The target is a thioredoxin domain of rat protein disulfide-isomerase A4.

Target sequence: FKKGKLKPVIKSQPVPKNNKGPVRVVVGKTFDAIVMDPKKDVLIEFYAPWCGHCKQLEPVYTSLGKKYKGQKDLVIAKMDATANDITNDRYKVEGFPTIYFAPSGDKKNPIKFEGGNRDLEHLSKFIDEHAT

Starting minibinder sequence: SWKRRLRRLLREAAALGLPPVAEGLRGVQAAAEAEDLDALQEALARLSDAHHDAVQEVRRRGEEPSEALRRFSRHLSETAREFHEATQ

In silico complex, binder last:
């Protein structure tokens, strides 16, 4: 009978075949499986490919992923928010970058990073303060 | 056309009182008119950063972005993506 909205299609990039780097790539199709996993803390960056602040953050975020790589109960993640729909309304992405912490055991209360300084020290402190 | 979309965004940025975002939009316009893809990439980065900083200023004042600003942000992101794809 009716088409379109009655069969919702979410925008997602293809699921990456290789996701072994220090920063886990999240796409629309994998958001729930990765970010909403109740057994893991997740720090997720929402970015845009053209964003200047995002380009400046990239080496720092990679270093952060490397720093926490041995911590099996924590995922350092990123998602291109211009190529993937975000259907969970607890994540408000109104500019780039936007960074959230999704605590294990409390996925209903993600915590937005509001600091003005996005260096390794401040992001590490944010993770350590909220780690469960 | 991209010219019409940029003129609309410029009007909206002015209505919202966002001079740095308007300046960023004019930079994108100039780069697109010049057909200079490197300049366009740089202008898009500056536009994105200006928009982020404007939203952060609203939140630093203890406010939430208005519905008009949220709509503008969506239109801005859509238009920026189209220009970005043209540089790839």
């Amino acid at each position: 009978f009716k088409k379109g909205k009655l069969k919702p299609v979410i925008k997602s990039q293809p699921v990456p075949k290789n996701n072994k780097g220090p920063v886990r790539v999240v796409v629309g199709k994998t958001f729930d499986a990765i970010v909403m996993d109740p057994k893991k803390d997740v720090l997720i960056e929402f970015y845009a490919p053209w964003c200047g602040h995002c380009k400046q953050l990239e080496p720092v975020y990679t270093s952060l992923g490397k720093k926490y790589k041995g911590q099996k109960d924590l995922v350092i993640a990123k998602m291109d928010a211009t190529a993937n729909d975000i259907t969970n309304d607890r994540y408000k992405v109104e500019g780039f970058p936007t960074i959230y912490f999704a605590p294990s055991g409390d996925k209903k209360n993600p915590i937005k990073f509001e600091g003005g300084n996005r260096d390794l020290e401040h992001l590490s402190k944010f993770i350590d303060e909220h780690a469960t | 056309s991209w010219k019409r979309r940029l003129r609309r965004l410029l009007r909206e940025a002015a209505a919202l009182g966002l001079p740095p975002v308007a300046e960023g939009l004019r930079g994108v316009q100039a780069a697109a008119e010049a057909e200079d893809l490197d300049a366009l990439q740089e202008a898009l980065a500056r536009l994105s950063d200006a928009h982020h900083d404007a939203v952060q200023e609203v939140r630093r004042r203890g406010e939430e972005p208005s519905e008009a600003l949220r709509r503008f942000s969506r239109h801005l992101s859509e238009t920026a993506r189209e220009f970005h794809e043209a540089t790839q």

All structures and binding effects here are predictions from modelled interfaces, not measurements.

## Design 1: position 80

Q: Binder Ala80 rests against target Trp50. What does mutating alanine 80 to methionine do to predicted binding?

A: It weakens it greatly, so the starting design remains the baseline. Met80 still touches target Trp50, but binder Leu44 loses that contact. The longer side chain may crowd the site.

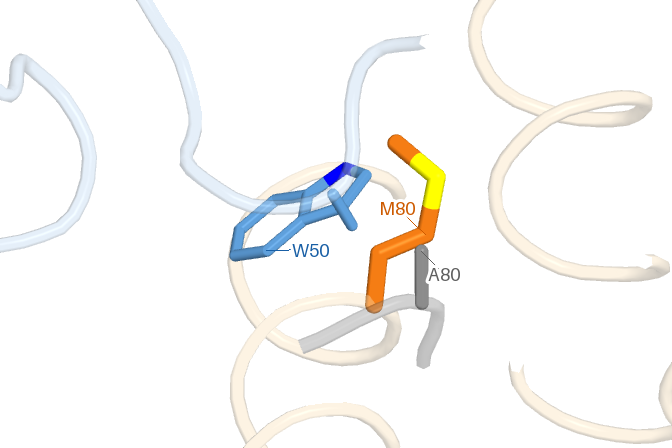
Alanine 80 to methionine beside target Trp50, with the old side chain gray, the new one orange and target residues blue. These views use one predicted model apiece and draw its polar contacts as dashes; the description keeps to bonds found in a majority of the models.

## Design 2: positions 48 and 51

Q: Binder Ser48 contacts target Cys51, while binder His51 grazes target Glu94 and Gly95. Do serine 48 to leucine and histidine 51 to lysine strengthen or weaken the modelled complex?

A: They weaken it severely. The binder cannot be placed reliably, so the contacts offer no explanation.

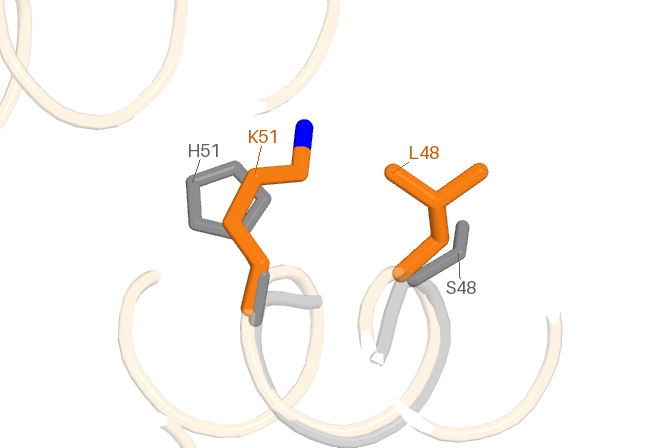
Serine 48 to leucine and histidine 51 to lysine, with the old binder overlaid on the new pose.

## Design 3: positions 18, 51 and 84

Q: Binder Leu18, in a loop, has no lasting target contact; binder His51 grazes the target, and binder His84 lies against target Pro49 and Trp50. Up, down or flat: where does predicted binding go with leucine 18 to valine, histidine 51 to alanine and histidine 84 to glutamate?

A: Far down. No dependable pose emerges, and this design alone cannot separate the mutations' effects.

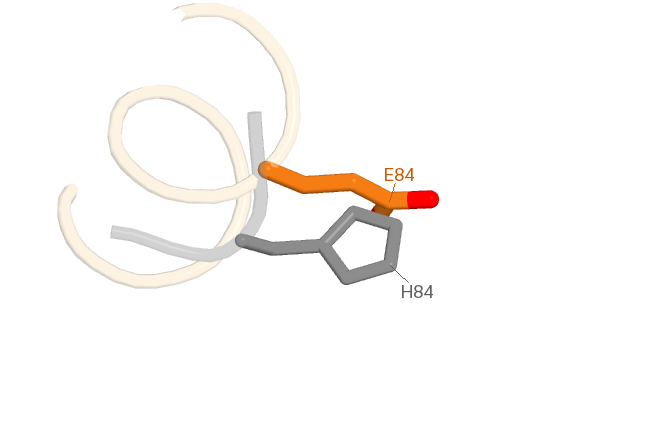
Histidine 84 to glutamate, with the old binder overlaid on the new pose.

## Design 4: positions 44 and 53

Q: Binder Leu44 touches target Trp50, and binder Asp53 hydrogen-bonds to target His53. With leucine 44 to isoleucine and aspartate 53 to asparagine, is predicted binding worse than the baseline's?

A: Yes, far worse, and the pose is uncertain. Both mutations look conservative, but either altered branching or lost charge could matter.

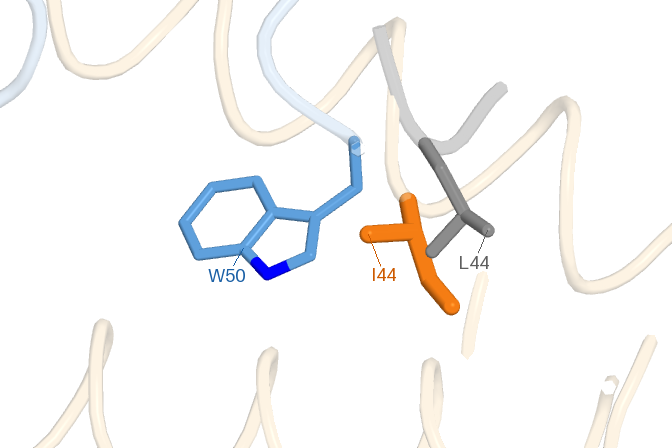
Leucine 44 to isoleucine beside target Trp50.

## Design 5: position 52

Q: Binder His52 sits against target His53 and Phe96. Is histidine 52 to phenylalanine tolerated without loss of predicted affinity?

A: No, much is lost. Phe52 keeps those neighbors and reaches target Pro97 and Arg118, but the binder shifts, breaking its Arg59 salt bridge to target Glu94. Here, accommodating the ring may cost more than it gains.

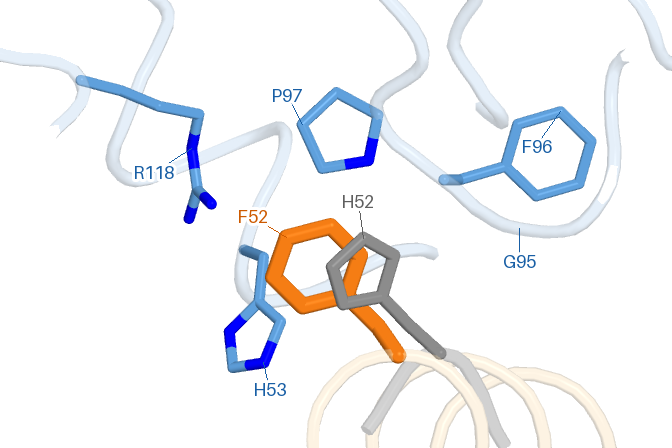
Histidine 52 to phenylalanine among target His53, Phe96, Pro97 and Arg118.

## Design 6: position 49

Q: Binder Asp49 hydrogen-bonds to the backbone of target Gly52 and His53. What does aspartate 49 to asparagine do to computed binding?

A: It weakens it, although those hydrogen bonds survive. These target residues begin a helix, where exposed backbone amides probably prefer a negatively charged partner.

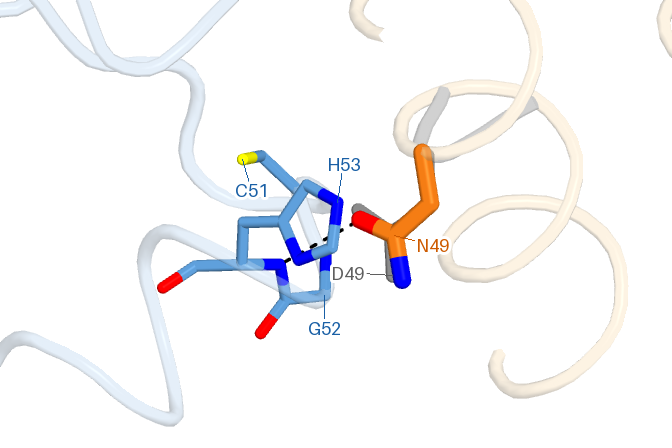
Aspartate 49 to asparagine beside target Cys51, Gly52 and His53.

## Design 7: positions 52 and 77

Q: Binder His52 contacts target His53 and Phe96; binder Ser77 skims target Trp50, Thr82 and Phe96. Do histidine 52 to tyrosine and serine 77 to methionine strengthen or weaken the predicted complex?

A: Neither, so the baseline stands. Tyr52 adds contacts with target Gly95 and Pro97 and a hydrogen bond to target Arg118, while Met77 meets target Phe96. Gains and costs may cancel.

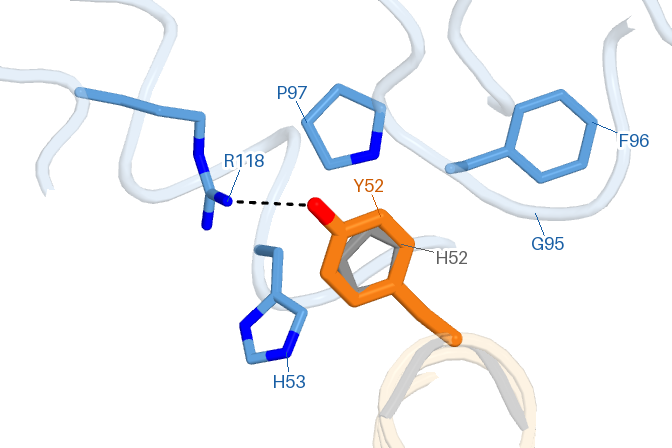
Histidine 52 to tyrosine among target His53, Phe96, Pro97 and Arg118.

## Design 8: position 4

Q: Binder Arg4, in helix 1, makes no consistent target contact. Up, down or flat: how does arginine 4 to glutamate move predicted binding?

A: Slightly up, making this the baseline. Glu4 has no regular partner either, so contacts do not explain the gain.

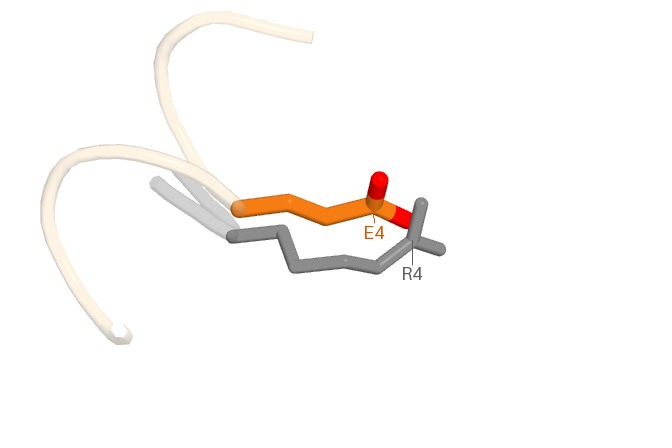
Arginine 4 to glutamate, with no target residue close enough to draw.

## Design 9: position 84

Q: Binder His84 lies against target Pro49 and Trp50. Is histidine 84 to glutamate, on its own, expected to bind worse than the baseline?

A: Yes, far worse, with no trustworthy pose. A negative charge probably suits these largely nonpolar rings poorly, which could also account for design 3.

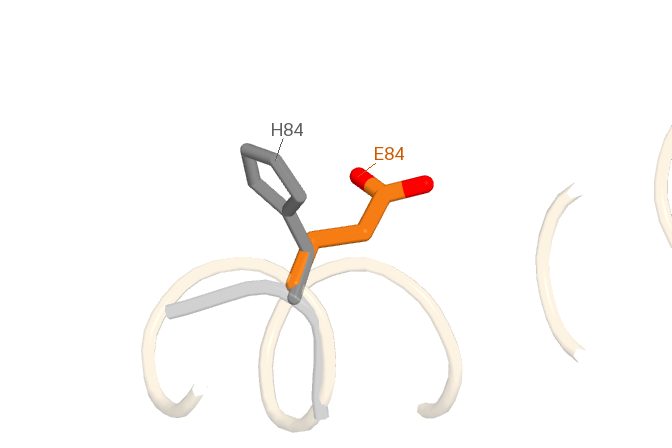
Histidine 84 to glutamate, with the old binder superimposed on the new pose.

## Design 10: position 77

Q: Binder Ser77 skims target Trp50, Thr82 and Phe96. Is serine 77 to alanine tolerated without loss of predicted affinity?

A: Yes, it even improves slightly, and the mutation is kept. Ala77 only brushes target Trp50. Removing a hydroxyl from nonpolar surroundings may be what helps.

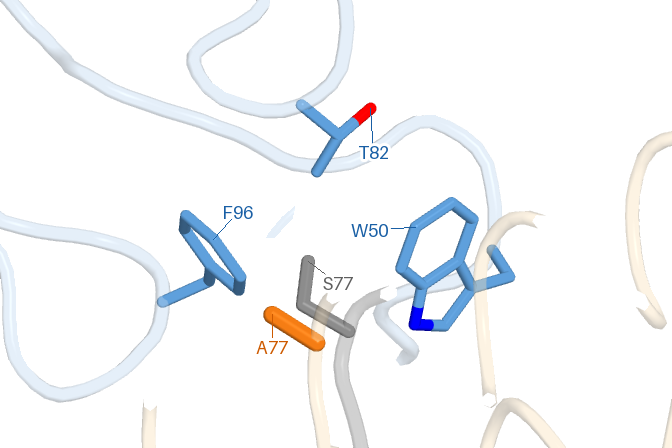
Serine 77 to alanine near target Trp50, Thr82 and Phe96.

## Design 11: position 59

Q: Binder Arg59 forms a salt bridge with target Glu94 but sits near positively charged target Lys112. What does arginine 59 to tyrosine do to modelled binding?

A: It strengthens it, and the mutation joins the baseline. Tyr59 hydrogen-bonds to target Glu94, which binder Val55, Pro65 and Ser73 now also engage. Tyrosine plausibly relieves repulsion while preserving a polar link.

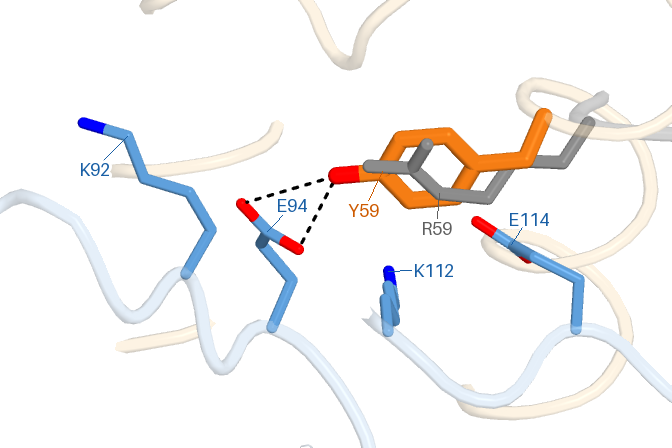
Arginine 59 to tyrosine near target Lys92, Glu94, Lys112 and Glu114.

## Design 12: positions 51, 65 and 70

Q: Binder His51 hydrogen-bonds to the backbone of target Glu94, a residue that binder Pro65 touches and binder Arg70 holds in a salt bridge. Do histidine 51 to glutamate, proline 65 to isoleucine and arginine 70 to histidine strengthen or weaken the computed complex?

A: They weaken it greatly, and the pose moves. Glu51 loses the backbone bond, Ile65 disengages, and His70 offers a hydrogen bond instead of the salt bridge. A more negative surface probably suits target Glu94 poorly, though no mutation is isolated.

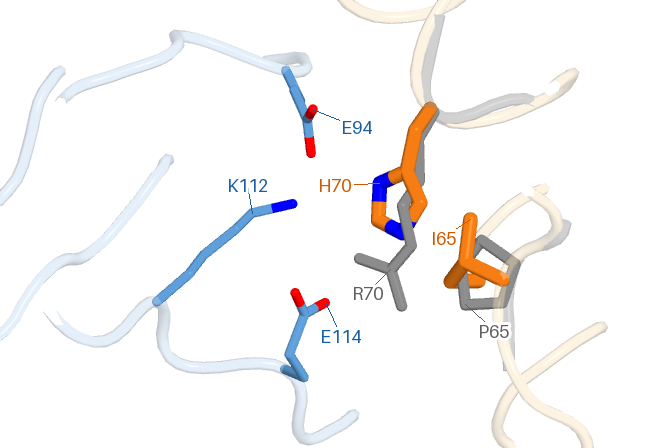
Arginine 70 to histidine and proline 65 to isoleucine with target Glu94, Lys112 and Glu114, the old binder overlaid on the new pose.

## Design 13: positions 41, 73 and 77

Q: In the binder, Gln41 lacks a steady partner, Ser73 hydrogen-bonds to the backbone of target Glu94, and Ala77 brushes target Trp50. Up, down or flat: where do glutamine 41 to arginine, serine 73 to glycine and alanine 77 to valine take predicted binding?

A: Up, and all three carry forward. In a shifted pose, Arg41 reaches target Trp50, Gly73 makes only slight contact, and Val77 lies along target Val93 through Phe96. Glycine may make room for valine's nonpolar packing, but the credit belongs to the set.

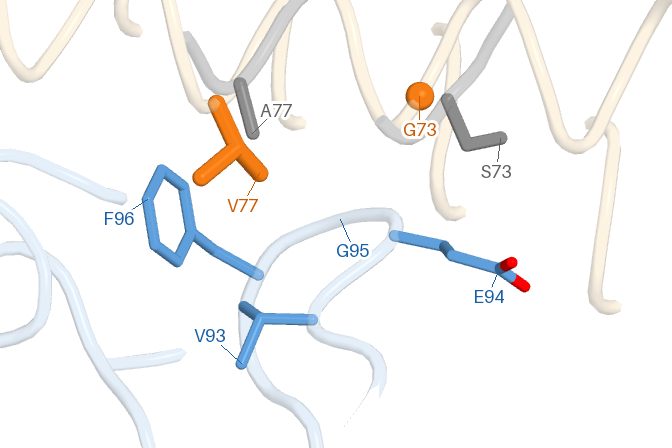
Alanine 77 to valine and serine 73 to glycine beside target Val93 through Phe96, the old binder overlaid on the new pose.

## Design 14: position 74

Q: Binder Arg74 forms a salt bridge with target Glu94. Is arginine 74 to lysine predicted to bind worse than the baseline?

A: No, they are comparable, and arginine stays. Lys74 only grazes target Val93 and Glu94. New contacts elsewhere, including binder Glu85 with target Lys11, may compensate.

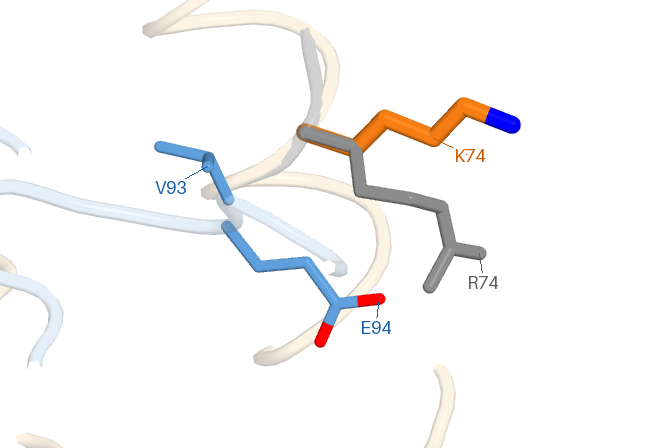
Arginine 74 to lysine near target Val93 and Glu94.

## Design 15: positions 45 and 80

Q: Binder Ala45 touches target Trp50, and binder Ala80 touches target Trp50 and Phe96. Are alanine 45 to glycine and alanine 80 to methionine tolerated without loss of predicted affinity?

A: Yes, it even improves, and both enter the baseline. Gly45 hardly meets target Trp50, Met80 contacts both rings, and binder His84 gains a hydrogen bond to the tryptophan. Recall that methionine hurt in design 1: glycine or the intervening mutations may have made room for it.

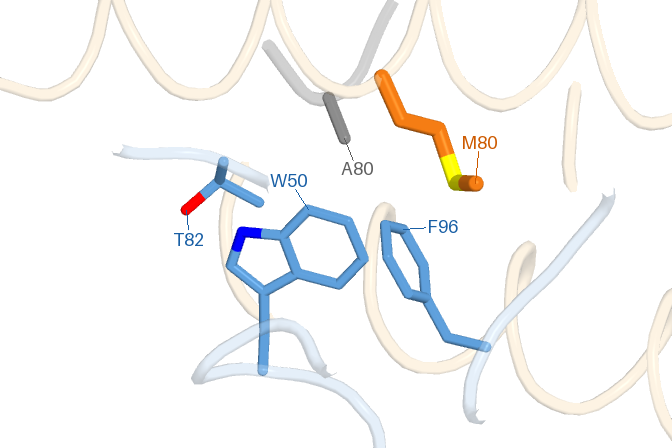
Alanine 80 to methionine beside target Trp50, Thr82 and Phe96.

## Design 16: positions 52, 84 and 85

Q: Binder His52 touches target His53 and Pro97 and hydrogen-bonds to target Phe96's backbone. Binder His84 hydrogen-bonds to target Trp50 and Thr82; binder Glu85 pairs with target Lys11. What do histidine 52 to phenylalanine, histidine 84 to glutamine and glutamate 85 to aspartate do to predicted binding?

A: Nothing notable, so the baseline holds. Phe52 loses the backbone bond but touches target Arg118, Gln84 still bonds to target Trp50, and Asp85 keeps the salt bridge. Given design 5, phenylalanine's cost seems to depend on its surroundings.

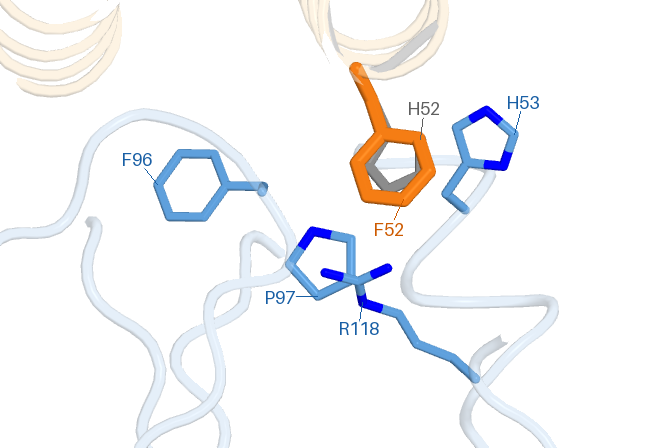
Histidine 52 to phenylalanine beside target His53, Phe96, Pro97 and Arg118.

## Design 17: positions 53 and 70

Q: Binder Asp53 hydrogen-bonds to target His53; binder Arg70 forms salt bridges with target Glu94 and Glu114, near target Lys112. Do aspartate 53 to tyrosine and arginine 70 to tyrosine strengthen or weaken the modelled complex?

A: They weaken it. Tyr53 merely leans on target His53, while Tyr70 touches target Glu94 and hydrogen-bonds to target Glu114. Losing either charged side chain could be responsible.

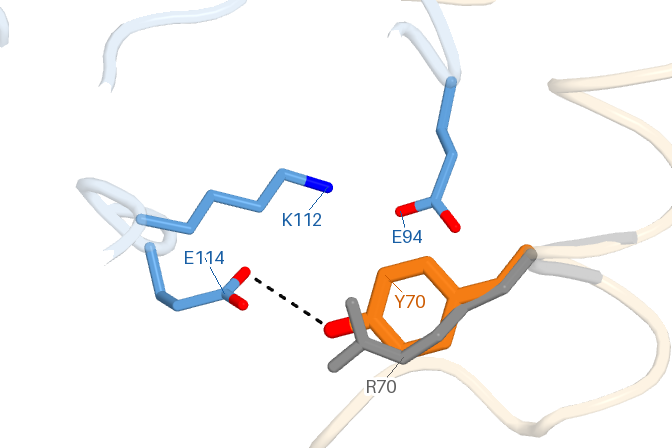
Arginine 70 to tyrosine near target Glu94, Lys112 and Glu114.

## What the target wants

Design 15 is the best overall, predicted to bind far better than the start. It carries Glu4, Arg41, Gly45, Tyr59, Gly73, Val77 and Met80.

Final sequence: SWKERLRRLLREAAALGLPPVAEGLRGVQAAAEAEDLDALREALGRLSDAHHDAVQEVYRRGEEPSEALRRFGRHLVETMREFHEATQ

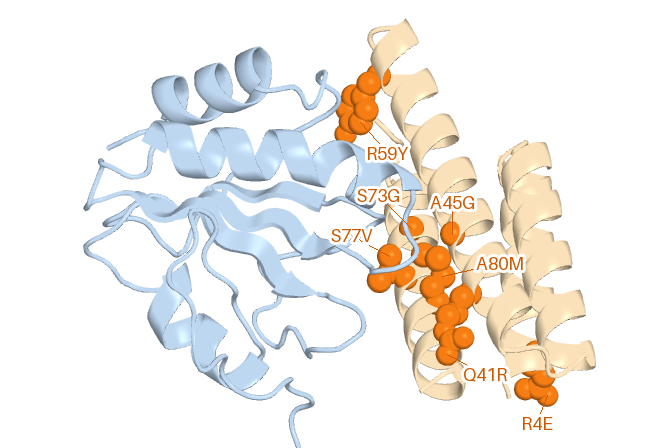
The final complex, with the target pale blue, the binder pale orange and side chains that differ from the start as orange spheres.

The predictions favor an interface built on binder helices 3 and 4. Nonpolar Leu44, Val77 and Met80 cover the patch around target Trp50 and Phe96, with binder glycines 45 and 73 possibly providing room.

Around that patch, they favor a negative charge at binder position 49, facing the start of the target helix, and a neutral hydrogen-bonding side chain at 84. Near target Glu94, Lys112 and Glu114, they prefer tyrosine at binder position 59 and, less certainly, arginine at 70. Binder His52 and Asp53 engage target His53, while binder Arg74, Arg81 and Glu85 pair with target Glu94, Asp85 and Lys11, respectively.

They argue against glutamate at binder position 84, neutralizing Asp49, and adding bulk at 52 or 80 without regard to the neighboring side chains.